Interviewer: The target is ubiquitin-related modifier 1 homolog from Strongyloides, with this sequence: MEVELQFGGGVEMIFNNQKSIKINLDNNKKWTVKDILEWLLENLMKDCETPEIFIVNGNVRPGILVLINDCDWEILDGVNTVINNNDVITFISTLHGG

The starting nanobody, numbered sequentially along its chain, is: QVQLVESGGGLVQTGDSLRLSCAASGRTLSNDEVGWFRQAPGKERELVAAIYPPLVDPYYADFAKGRFTISRDNAKNMLYLRMSSLKPEDTAVYYCAARRSKGFLTSEKTVDYWGQGTQVTVSS

Modelled complex:
Amino acid sequence: MEVELQFGGGVEMIFNNQKSIKINLDNNKKWTVKDILEWLLENLMKDCETPEIFIVNGNVRPGILVLINDCDWEILDGVNTVINNNDVITFISTLHGG
Amino acid sequence: QVQLVESGGGLVQTGDSLRLSCAASGRTLSNDEVGWFRQAPGKERELVAAIYPPLVDPYYADFAKGRFTISRDNAKNMLYLRMSSLKPEDTAVYYCAARRSKGFLTSEKTVDYWGQGTQVTVSS
């Protein structure tokens, strides 16, 4: 299963300033956004010293917009939205710390 | 236990192409994060390109985009770097690198295994 992840508003700094990455996920399991956030923590963010700028308590940090195929995830099932092959998930930070 | 051995370096002219090879032994690299670093005289070692198994596309540093191609042959346990349109500023020792744990191969601190390096010198 291939999924495209897009990052903006500073989130891309965690991913070597890559604004778009495509990942391969195991087809033998159902993937929700929550599962993908956990996967990111365990794989691409393992060395991230400040993961809380993106992911907090199994969810995105407040002030991060989440789009699934350009649709705000709040119209769908939020963190429980099921992700399918060729879906595009966009994470954009809209807030500043501080 | 793991050995990485680079080859293919040498002296070339500006505009030339060169292919670096990295032979791995003691471990199959197919699930590892693998890549190439380089170190020019008086500079820190910097990431050139990497293959991250869960990602579809390789990573390239800005200076490498469009000129360098990283590839892997899992059957031969080999990693390659094809360099084209070489410039004098590409002169450096090039290192094969691998990380067995999940995460990005972003800096020399995240590397678990290094090769000995191969010198590439690009003359004007």
């Amino acid at each position: 299963m291939e999924v495209e992840l897009q990052f903006g508003g500073g989130v891309e700094m965690i991913f070597n300033n890559q604004k778009s990455i495509k990942i391969n996920l195991d087809n033998n399991k159902k993937w929700t956004v929550k599962d993908i956030l956990e996967w990111l923590l365990e794989n691409l963010m393992k060395d991230c010293e400040t993961p809380e700028i993106f992911i907090v308590n199994g969810n995105v940090r407040p002030g991060i917009l989440v789009l699934i195929n350009d649709c705000d995830w709040e119209i769908l099932d939020g963190v429980n939205t099921v992700i399918n092959n060729n879906d595009v998930i966009t994470f954009i930070s809209t807030l500043h710390g501080g | 236990q793991v050995q990485l051995v680079e080859s293919g370096g040498g002296l070339v002219q500006t505009g030339d192409s060169l292919r670096l090879s990295c032979a791995a032994s003691g471990r199959t690299l197919s699930n590892d994060e693998v890549g190439w670093f380089r170190q020019a005289p008086g500079k820190e070692r910097e990431l050139v390109a990497a293959i991250y198994p869960p990602l579809v596309d390789p990573y390239y540093a800005d200076f490498a985009k469009g000129r360098f191609t990283i590839s892997r042959d899992n059957a031969k346990n080999m990693l390659y770097l094809r360099m084209s349109s070489l410039k004098p500023e590409d002169t450096a020792v090039y290192y094969c690198a691998a990380r067995r744990s999940k995460g990005f191969l972003t800096s020399e601190k995240t590397v678990d295994y290094w090769g000995q390096g191969t010198q590439v010198t690009v003359s004007s």

Designer: Every structure here is a computed model, and every effect on binding is predicted from those models rather than measured.

Interviewer: Does T106S, in the binder's CDR3, leave binding unchanged?

Designer: No, predicted binding goes up. Threonine and serine both just graze the target's Asn16, so the lost methyl group changes little locally. The binder's Phe104 now rests against Asn16, which may account for the gain. This design becomes the reference, the one we build on and compare against.

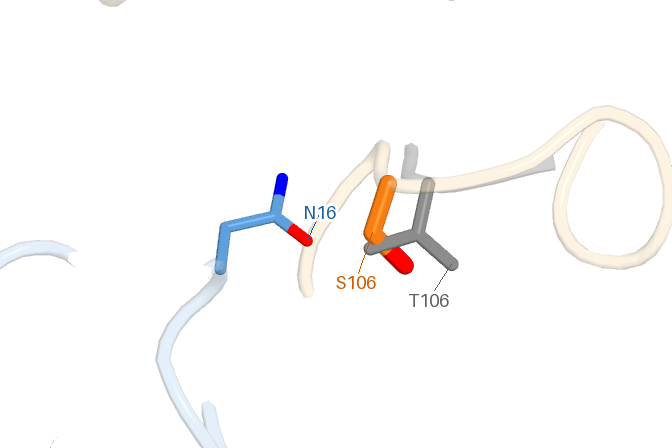
T106S beside target Asn16, with the old side chain gray, the new one orange and the target's residues blue. The close-ups each come from a single predicted structure, whose polar contacts are dashed; the description keeps to bonds found in a majority of the models.

Interviewer: Is R99Y, also in CDR3, something I'd regret ordering?

Designer: Probably; predicted binding gets worse. The binder's Arg99 forms a salt bridge with Asp47 in a target loop, whereas neutral tyrosine finds no lasting partner. Binder Gly103 also loses its backbone hydrogen bond to target Asn43. A new contact between binder Val56 and target Ile23 apparently cannot compensate, and the reference stands.

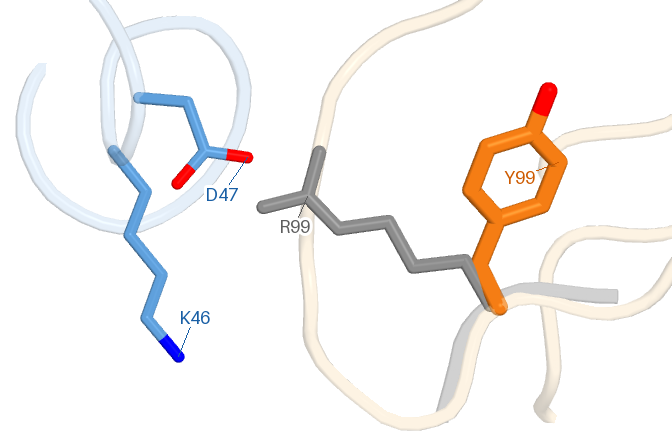
R99Y with target Lys46 and Asp47.

Interviewer: Does binding survive Y59S in CDR2, with R99H and T110H in CDR3, intact?

Designer: No, it is predicted to weaken sharply. In the reference, binder Tyr59 lies against target Gln18, while Arg99 pairs with target Asp47 and Thr110 brushes it. The variant has no reliable placement on the target, so I can neither describe new contacts nor blame one mutation.

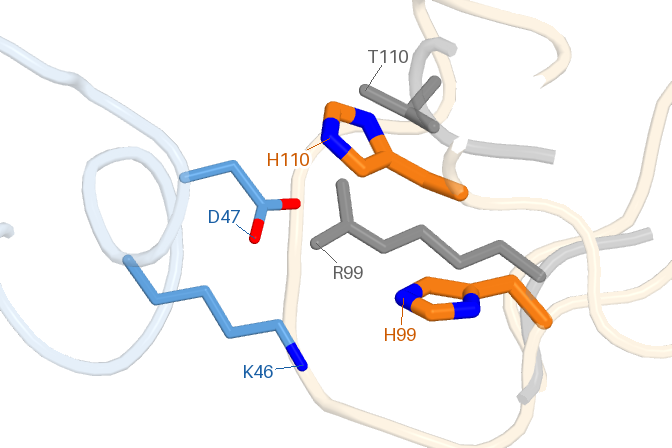
R99H and T110H with target Lys46 and Asp47.

Interviewer: Do P54V in CDR2, plus R100E and F104Y in CDR3, leave binding unchanged?

Designer: No, modelled binding goes up. Binder Val54 keeps proline's contact with target Trp39 and its backbone hydrogen bond to target Asn24. Neither residue at binder position 100 engages the target consistently. Tyr104 retains phenylalanine's contacts with target Asn16 and Leu44, adds packing against Phe15, and hydrogen-bonds to Gln18 and the Phe15 backbone. Its hydroxyl is a plausible contributor, but this round isolates nothing. All three mutations enter the reference.

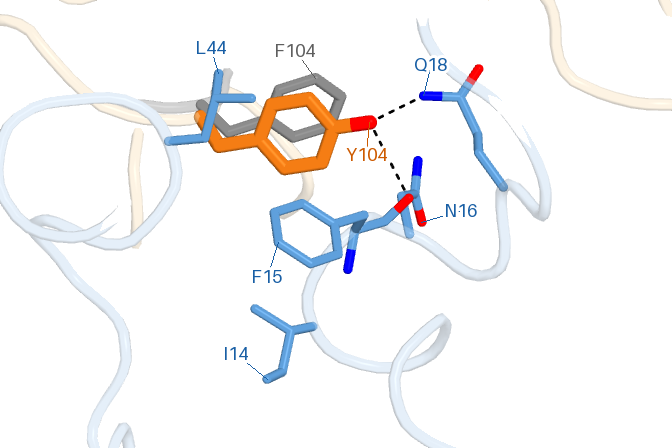
F104Y among target Ile14, Phe15, Asn16, Gln18 and Leu44.

Interviewer: Would I regret ordering V56Y in CDR2 with G103V and Y104I in CDR3?

Designer: Probably; expected binding gets much worse. Binder Val56 normally sits against target Glu2 and Lys22, Gly103 skims the target around Asn43, and Tyr104 meets the target's Phe15 loop. The mutations enlarge the first two and remove the third's ring and hydroxyl. Any of these could disturb the fit, but the bound arrangement is too uncertain to say which.

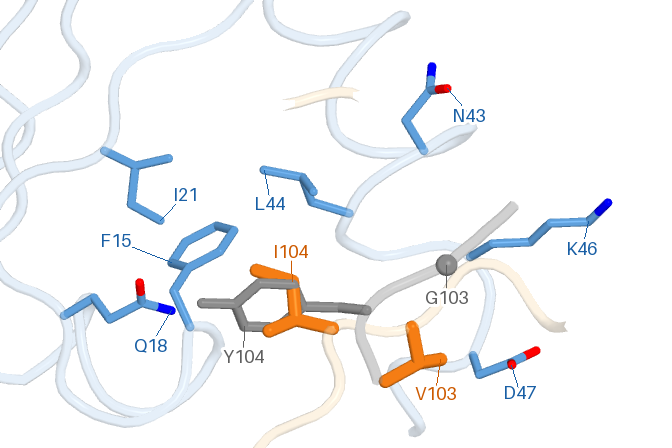
Y104I and G103V with target residues including Phe15, Gln18, Asn43 and Leu44.

Interviewer: Does binding survive G103S alone intact?

Designer: No, the prediction is far weaker binding. In the current reference, glycine only brushes target Asn43, Leu44, Lys46 and Asp47. Serine makes a backbone hydrogen bond with Asn43, leans on Lys46 and hydrogen-bonds to Asp47, but binder Tyr104 loses its bond to the target's Phe15 backbone. I infer that CDR3 needs glycine's small size or flexibility to seat properly.

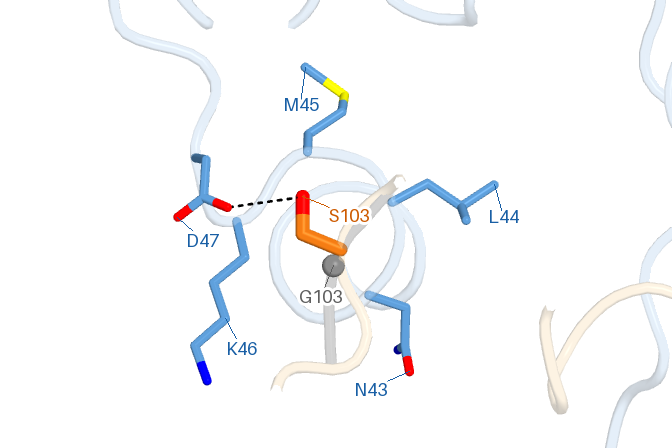
G103S beside the target stretch from Asn43 to Asp47.

Interviewer: Does L55M, in CDR2, leave binding unchanged?

Designer: Yes, about unchanged in the prediction. Leucine contacts target Ile23 on a strand and Leu44 on a helix; methionine keeps Leu44 and reaches Ile21 instead. This hydrophobic patch seems to accept either nonpolar side chain. With no clear gain, the reference keeps leucine.

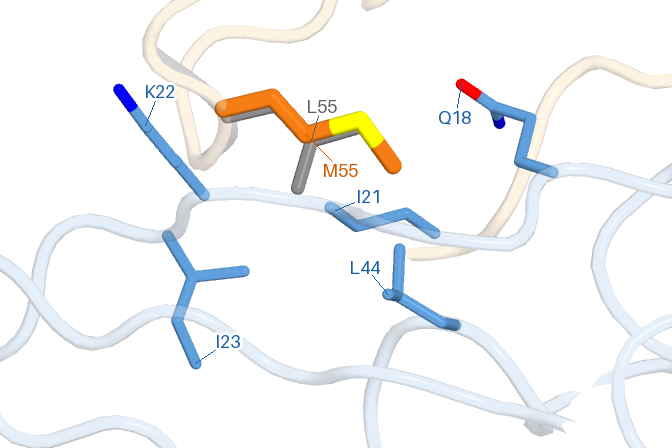
L55M with target residues including Ile21, Ile23 and Leu44.

Interviewer: Is R99E something I'd regret ordering?

Designer: Probably; computed binding gets much worse. The salt bridge to target Asp47 gives way to two neighbouring negative charges, likely turning attraction into repulsion. Binder Thr110 picks up a contact with Asp47, but that appears a poor substitute.

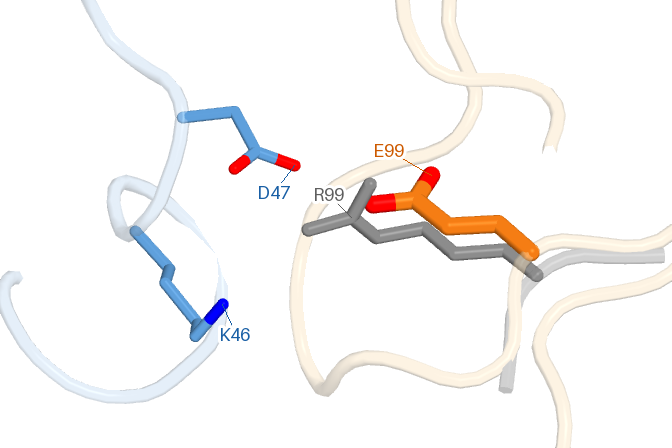
R99E with target Lys46 and Asp47.

Interviewer: Does binding come through V54I, R99L and Y104Q intact?

Designer: No, predicted binding falls steeply. Binder Ile54 keeps valine's contacts and adds target Asn43, and its neighbours Leu55 and Val56 gain contacts with the target strand. However, Leu99 cannot pair with target Asp47, and Gln104 trades tyrosine's packing and hydrogen bonds for a glancing touch on target Asn16. The CDR3 losses probably dominate, leaving the effect of V54I alone unknown.

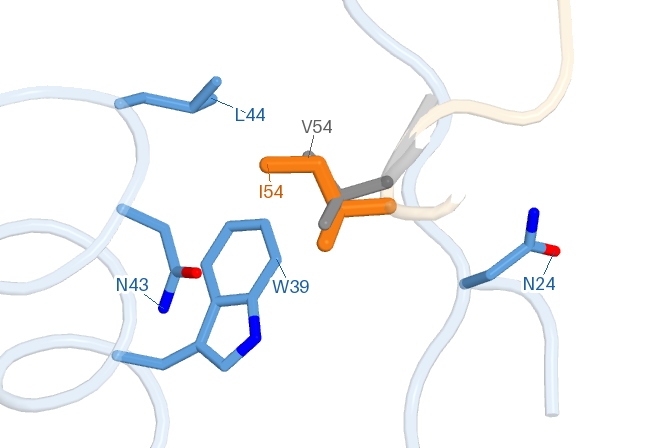
V54I with target Asn24, Trp39, Asn43 and Leu44.

Interviewer: Do S101K, Y104L and S106T, all in CDR3, leave binding unchanged?

Designer: No, modelled binding goes down. Binder Ser101 grazes target Lys46, while its lysine replacement has no stable contact. Leu104 still meets target Leu44 but gives up tyrosine's hold on Phe15, Asn16 and Gln18. Thr106 brushes target Asn16 as serine does, yet reverses an earlier gain. Both that reversal and the missing ring could contribute.

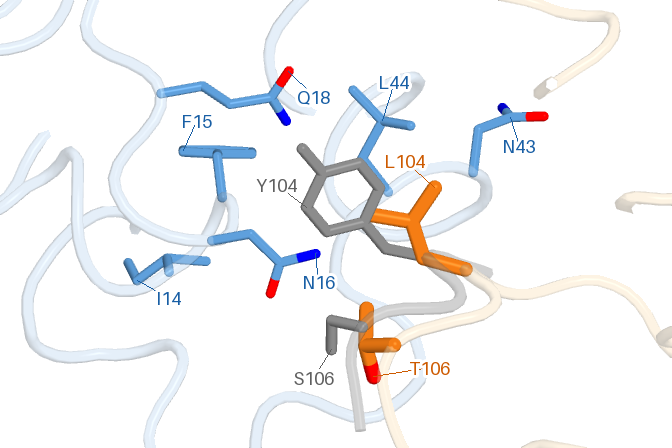
Y104L and S106T with target residues including Phe15, Asn16, Gln18 and Leu44.

Interviewer: Would I regret ordering V56H?

Designer: Probably; binding is predicted to be far worse. Histidine preserves valine's packing against target Glu2 and Lys22 and the backbone hydrogen bond to Lys22, even adding a hydrogen bond to Glu2. The contacts don't explain the drop. Valine's preference for an extended backbone might matter alongside a target strand.

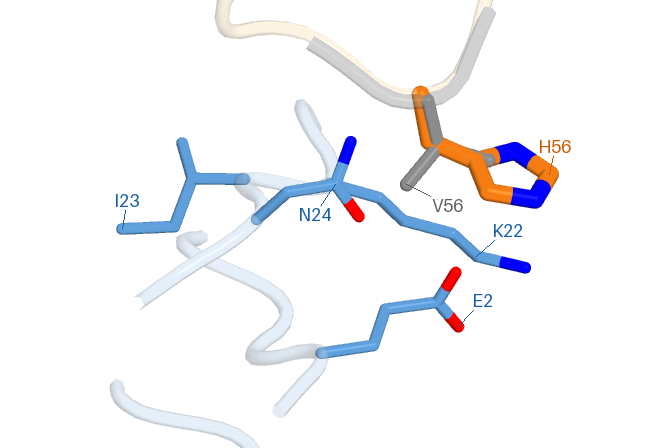
V56H with target Glu2, Lys22, Ile23 and Asn24.

Interviewer: Does binding survive E33N, in CDR1, intact?

Designer: Yes, and it is predicted to improve. Neither glutamate nor asparagine makes a persistent target contact, so the effect is presumably indirect. Binder Lys102 gains a hydrogen bond to target Asn43, while Tyr104 loses its bond to the target's Phe15 backbone. Removing a negative charge may alter how CDR3 settles. E33N joins the reference.

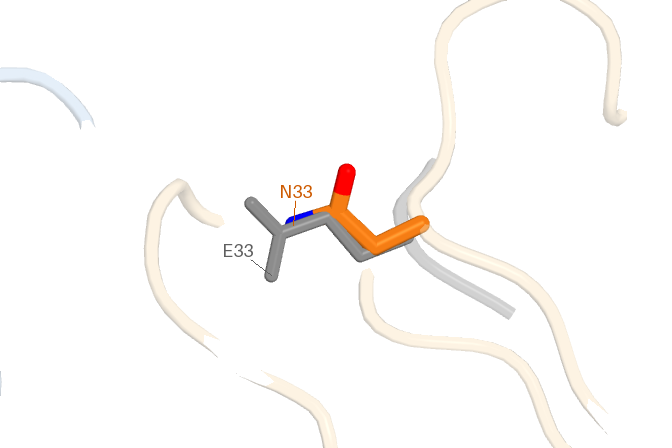
E33N, with no target residue close enough to be drawn.

Interviewer: Do D57G and Y59H in CDR2, together with R99I, leave binding unchanged?

Designer: No, expected binding drops a long way. Binder Asp57 has only a light contact with target Lys22, but Tyr59 rests on target Gln18 and Arg99 supplies the salt bridge, which isoleucine cannot form. No trustworthy bound structure emerges, so the individual costs remain unclear.

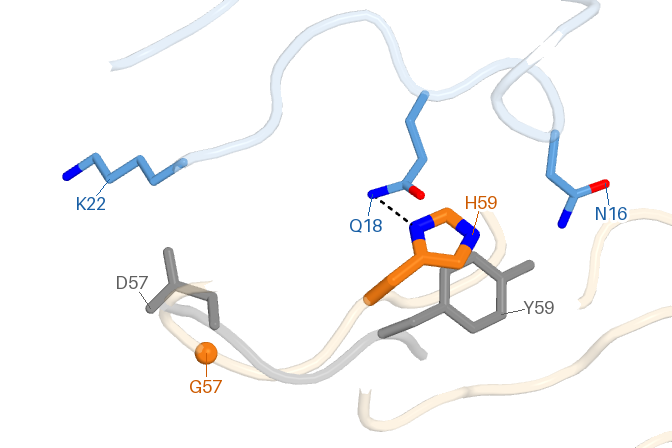
Y59H and D57G with target Asn16, Gln18 and Lys22.

Interviewer: Is G103R a mutation I'd regret ordering?

Designer: Probably; predicted binding gets much worse. Arginine forms a salt bridge with target Asp47, but the backbone hydrogen bond that glycine now makes with target Asn43 disappears. Binder Lys102 also lets go of Asn43, and Leu55 loses target Leu44. As with serine, a side chain here seems to gain local contacts while unsettling others.

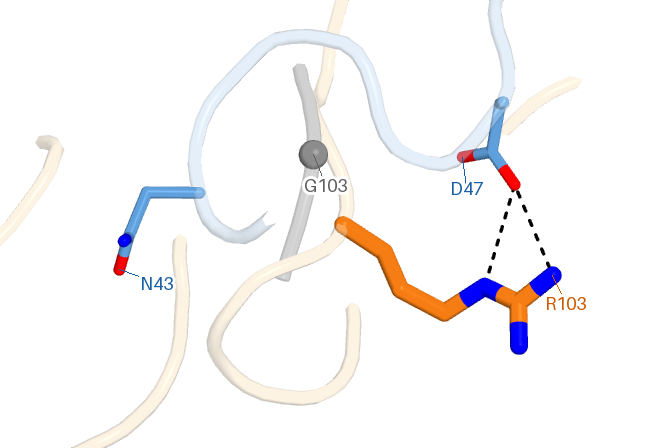
G103R with target Asn43 and Asp47.

Interviewer: Does binding survive Y59R intact?

Designer: No, it weakens greatly in the prediction. Arginine lies against target Gln18 as tyrosine does and adds a hydrogen bond to it, while binder Lys102 loses its bond to target Asn43. Perhaps a rigid, neutral ring suits this loop better than a flexible, charged chain, though the contacts hardly explain so large a fall.

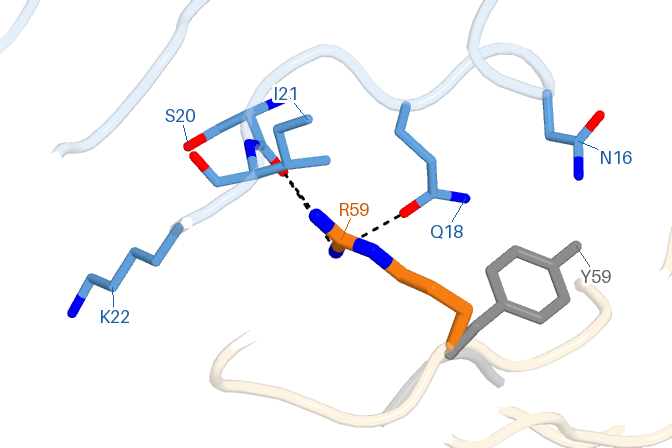
Y59R with target residues including Asn16, Gln18 and Lys22.

Interviewer: Does R99H by itself leave binding unchanged?

Designer: No, computed binding goes far down. Histidine hydrogen-bonds to target Asp47 in place of arginine's salt bridge. Binder Tyr59 gains contact with target Asn16, but Lys102 loses its bond to target Asn43. Histidine is shorter and mostly neutral, which suggests that this position needs reach and positive charge.

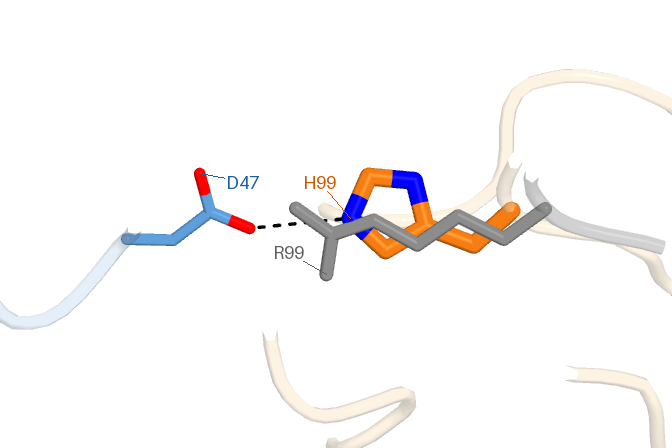
R99H with target Asp47.

Interviewer: Would I regret ordering L55P?

Designer: Probably; modelled binding is much worse. Leucine spans target Ile23 and Leu44, whereas the proline variant cannot be placed with confidence. Proline has less reach, lacks a backbone hydrogen-bond donor and restricts the chain, so it may distort the CDR2 stretch that pairs with the target strand.

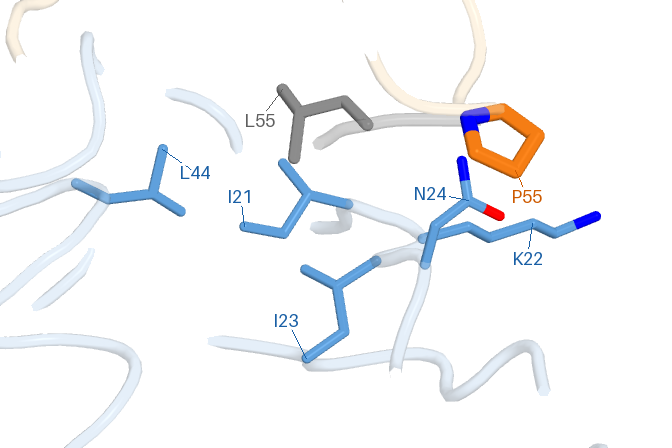
L55P laid onto the earlier design's pose, with target Ile21 through Asn24 and Leu44.

Interviewer: Does binding survive Y104E intact?

Designer: No, it is predicted to weaken severely. Tyrosine nestles against target Phe15, Asn16 and Leu44, while glutamate offers only a hydrogen bond to Asn16. Binder Lys102 loses its bond to target Asn43, and Arg99 ends up near the similarly charged target Lys46. A carboxylate probably fits poorly on this partly hydrophobic surface.

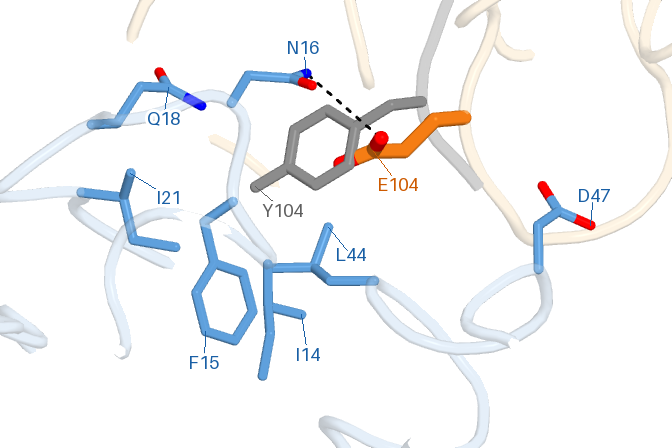
Y104E with target residues including Phe15, Asn16 and Leu44.

Interviewer: Which design comes out best overall?

Designer: The reference carrying E33N, P54V, R100E, F104Y and T106S. It is predicted to bind far better than the starting nanobody, and its interface is modelled with confidence. Its sequence is: QVQLVESGGGLVQTGDSLRLSCAASGRTLSNDNVGWFRQAPGKERELVAAIYPVLVDPYYADFAKGRFTISRDNAKNMLYLRMSSLKPEDTAVYYCAARESKGYLSSEKTVDYWGQGTQVTVSS

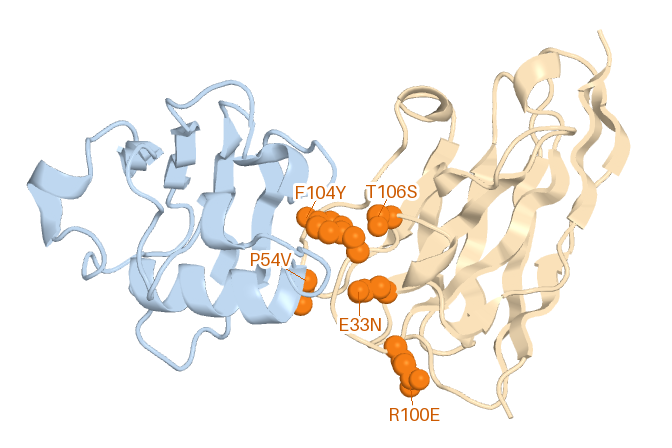
The whole final complex, with the target pale blue, the binder pale orange and the side chains that differ from the start as orange spheres.

Interviewer: What does this target want from a binder?

Designer: The predictions favor a CDR2 that pairs with the target's strand, with binder Val54 and Val56 making backbone hydrogen bonds to target Asn24 and Lys22, and Val54 resting on target Trp39. Between them, leucine or methionine at position 55 covers the hydrophobic patch around target Leu44. Tyrosine is preferred at binder position 59, against target Gln18.

In CDR3, they favor Arg99 for the salt bridge to target Asp47, Lys102 and Gly103 for hydrogen bonds to target Asn43, and an aromatic ring at 104 against target Phe15, Asn16 and Leu44. Outside those main contacts, binder Ser106 and Asn33 each improve predicted binding.

They argue against removing the positive charge at binder position 99, adding a side chain at 103, or introducing proline at 55, histidine at 56, arginine at 59 or glutamate at 104. Several of those mutations create a new hydrogen bond or salt bridge and still lower predicted binding, so a new contact is best judged by what happens to the rest of the interface.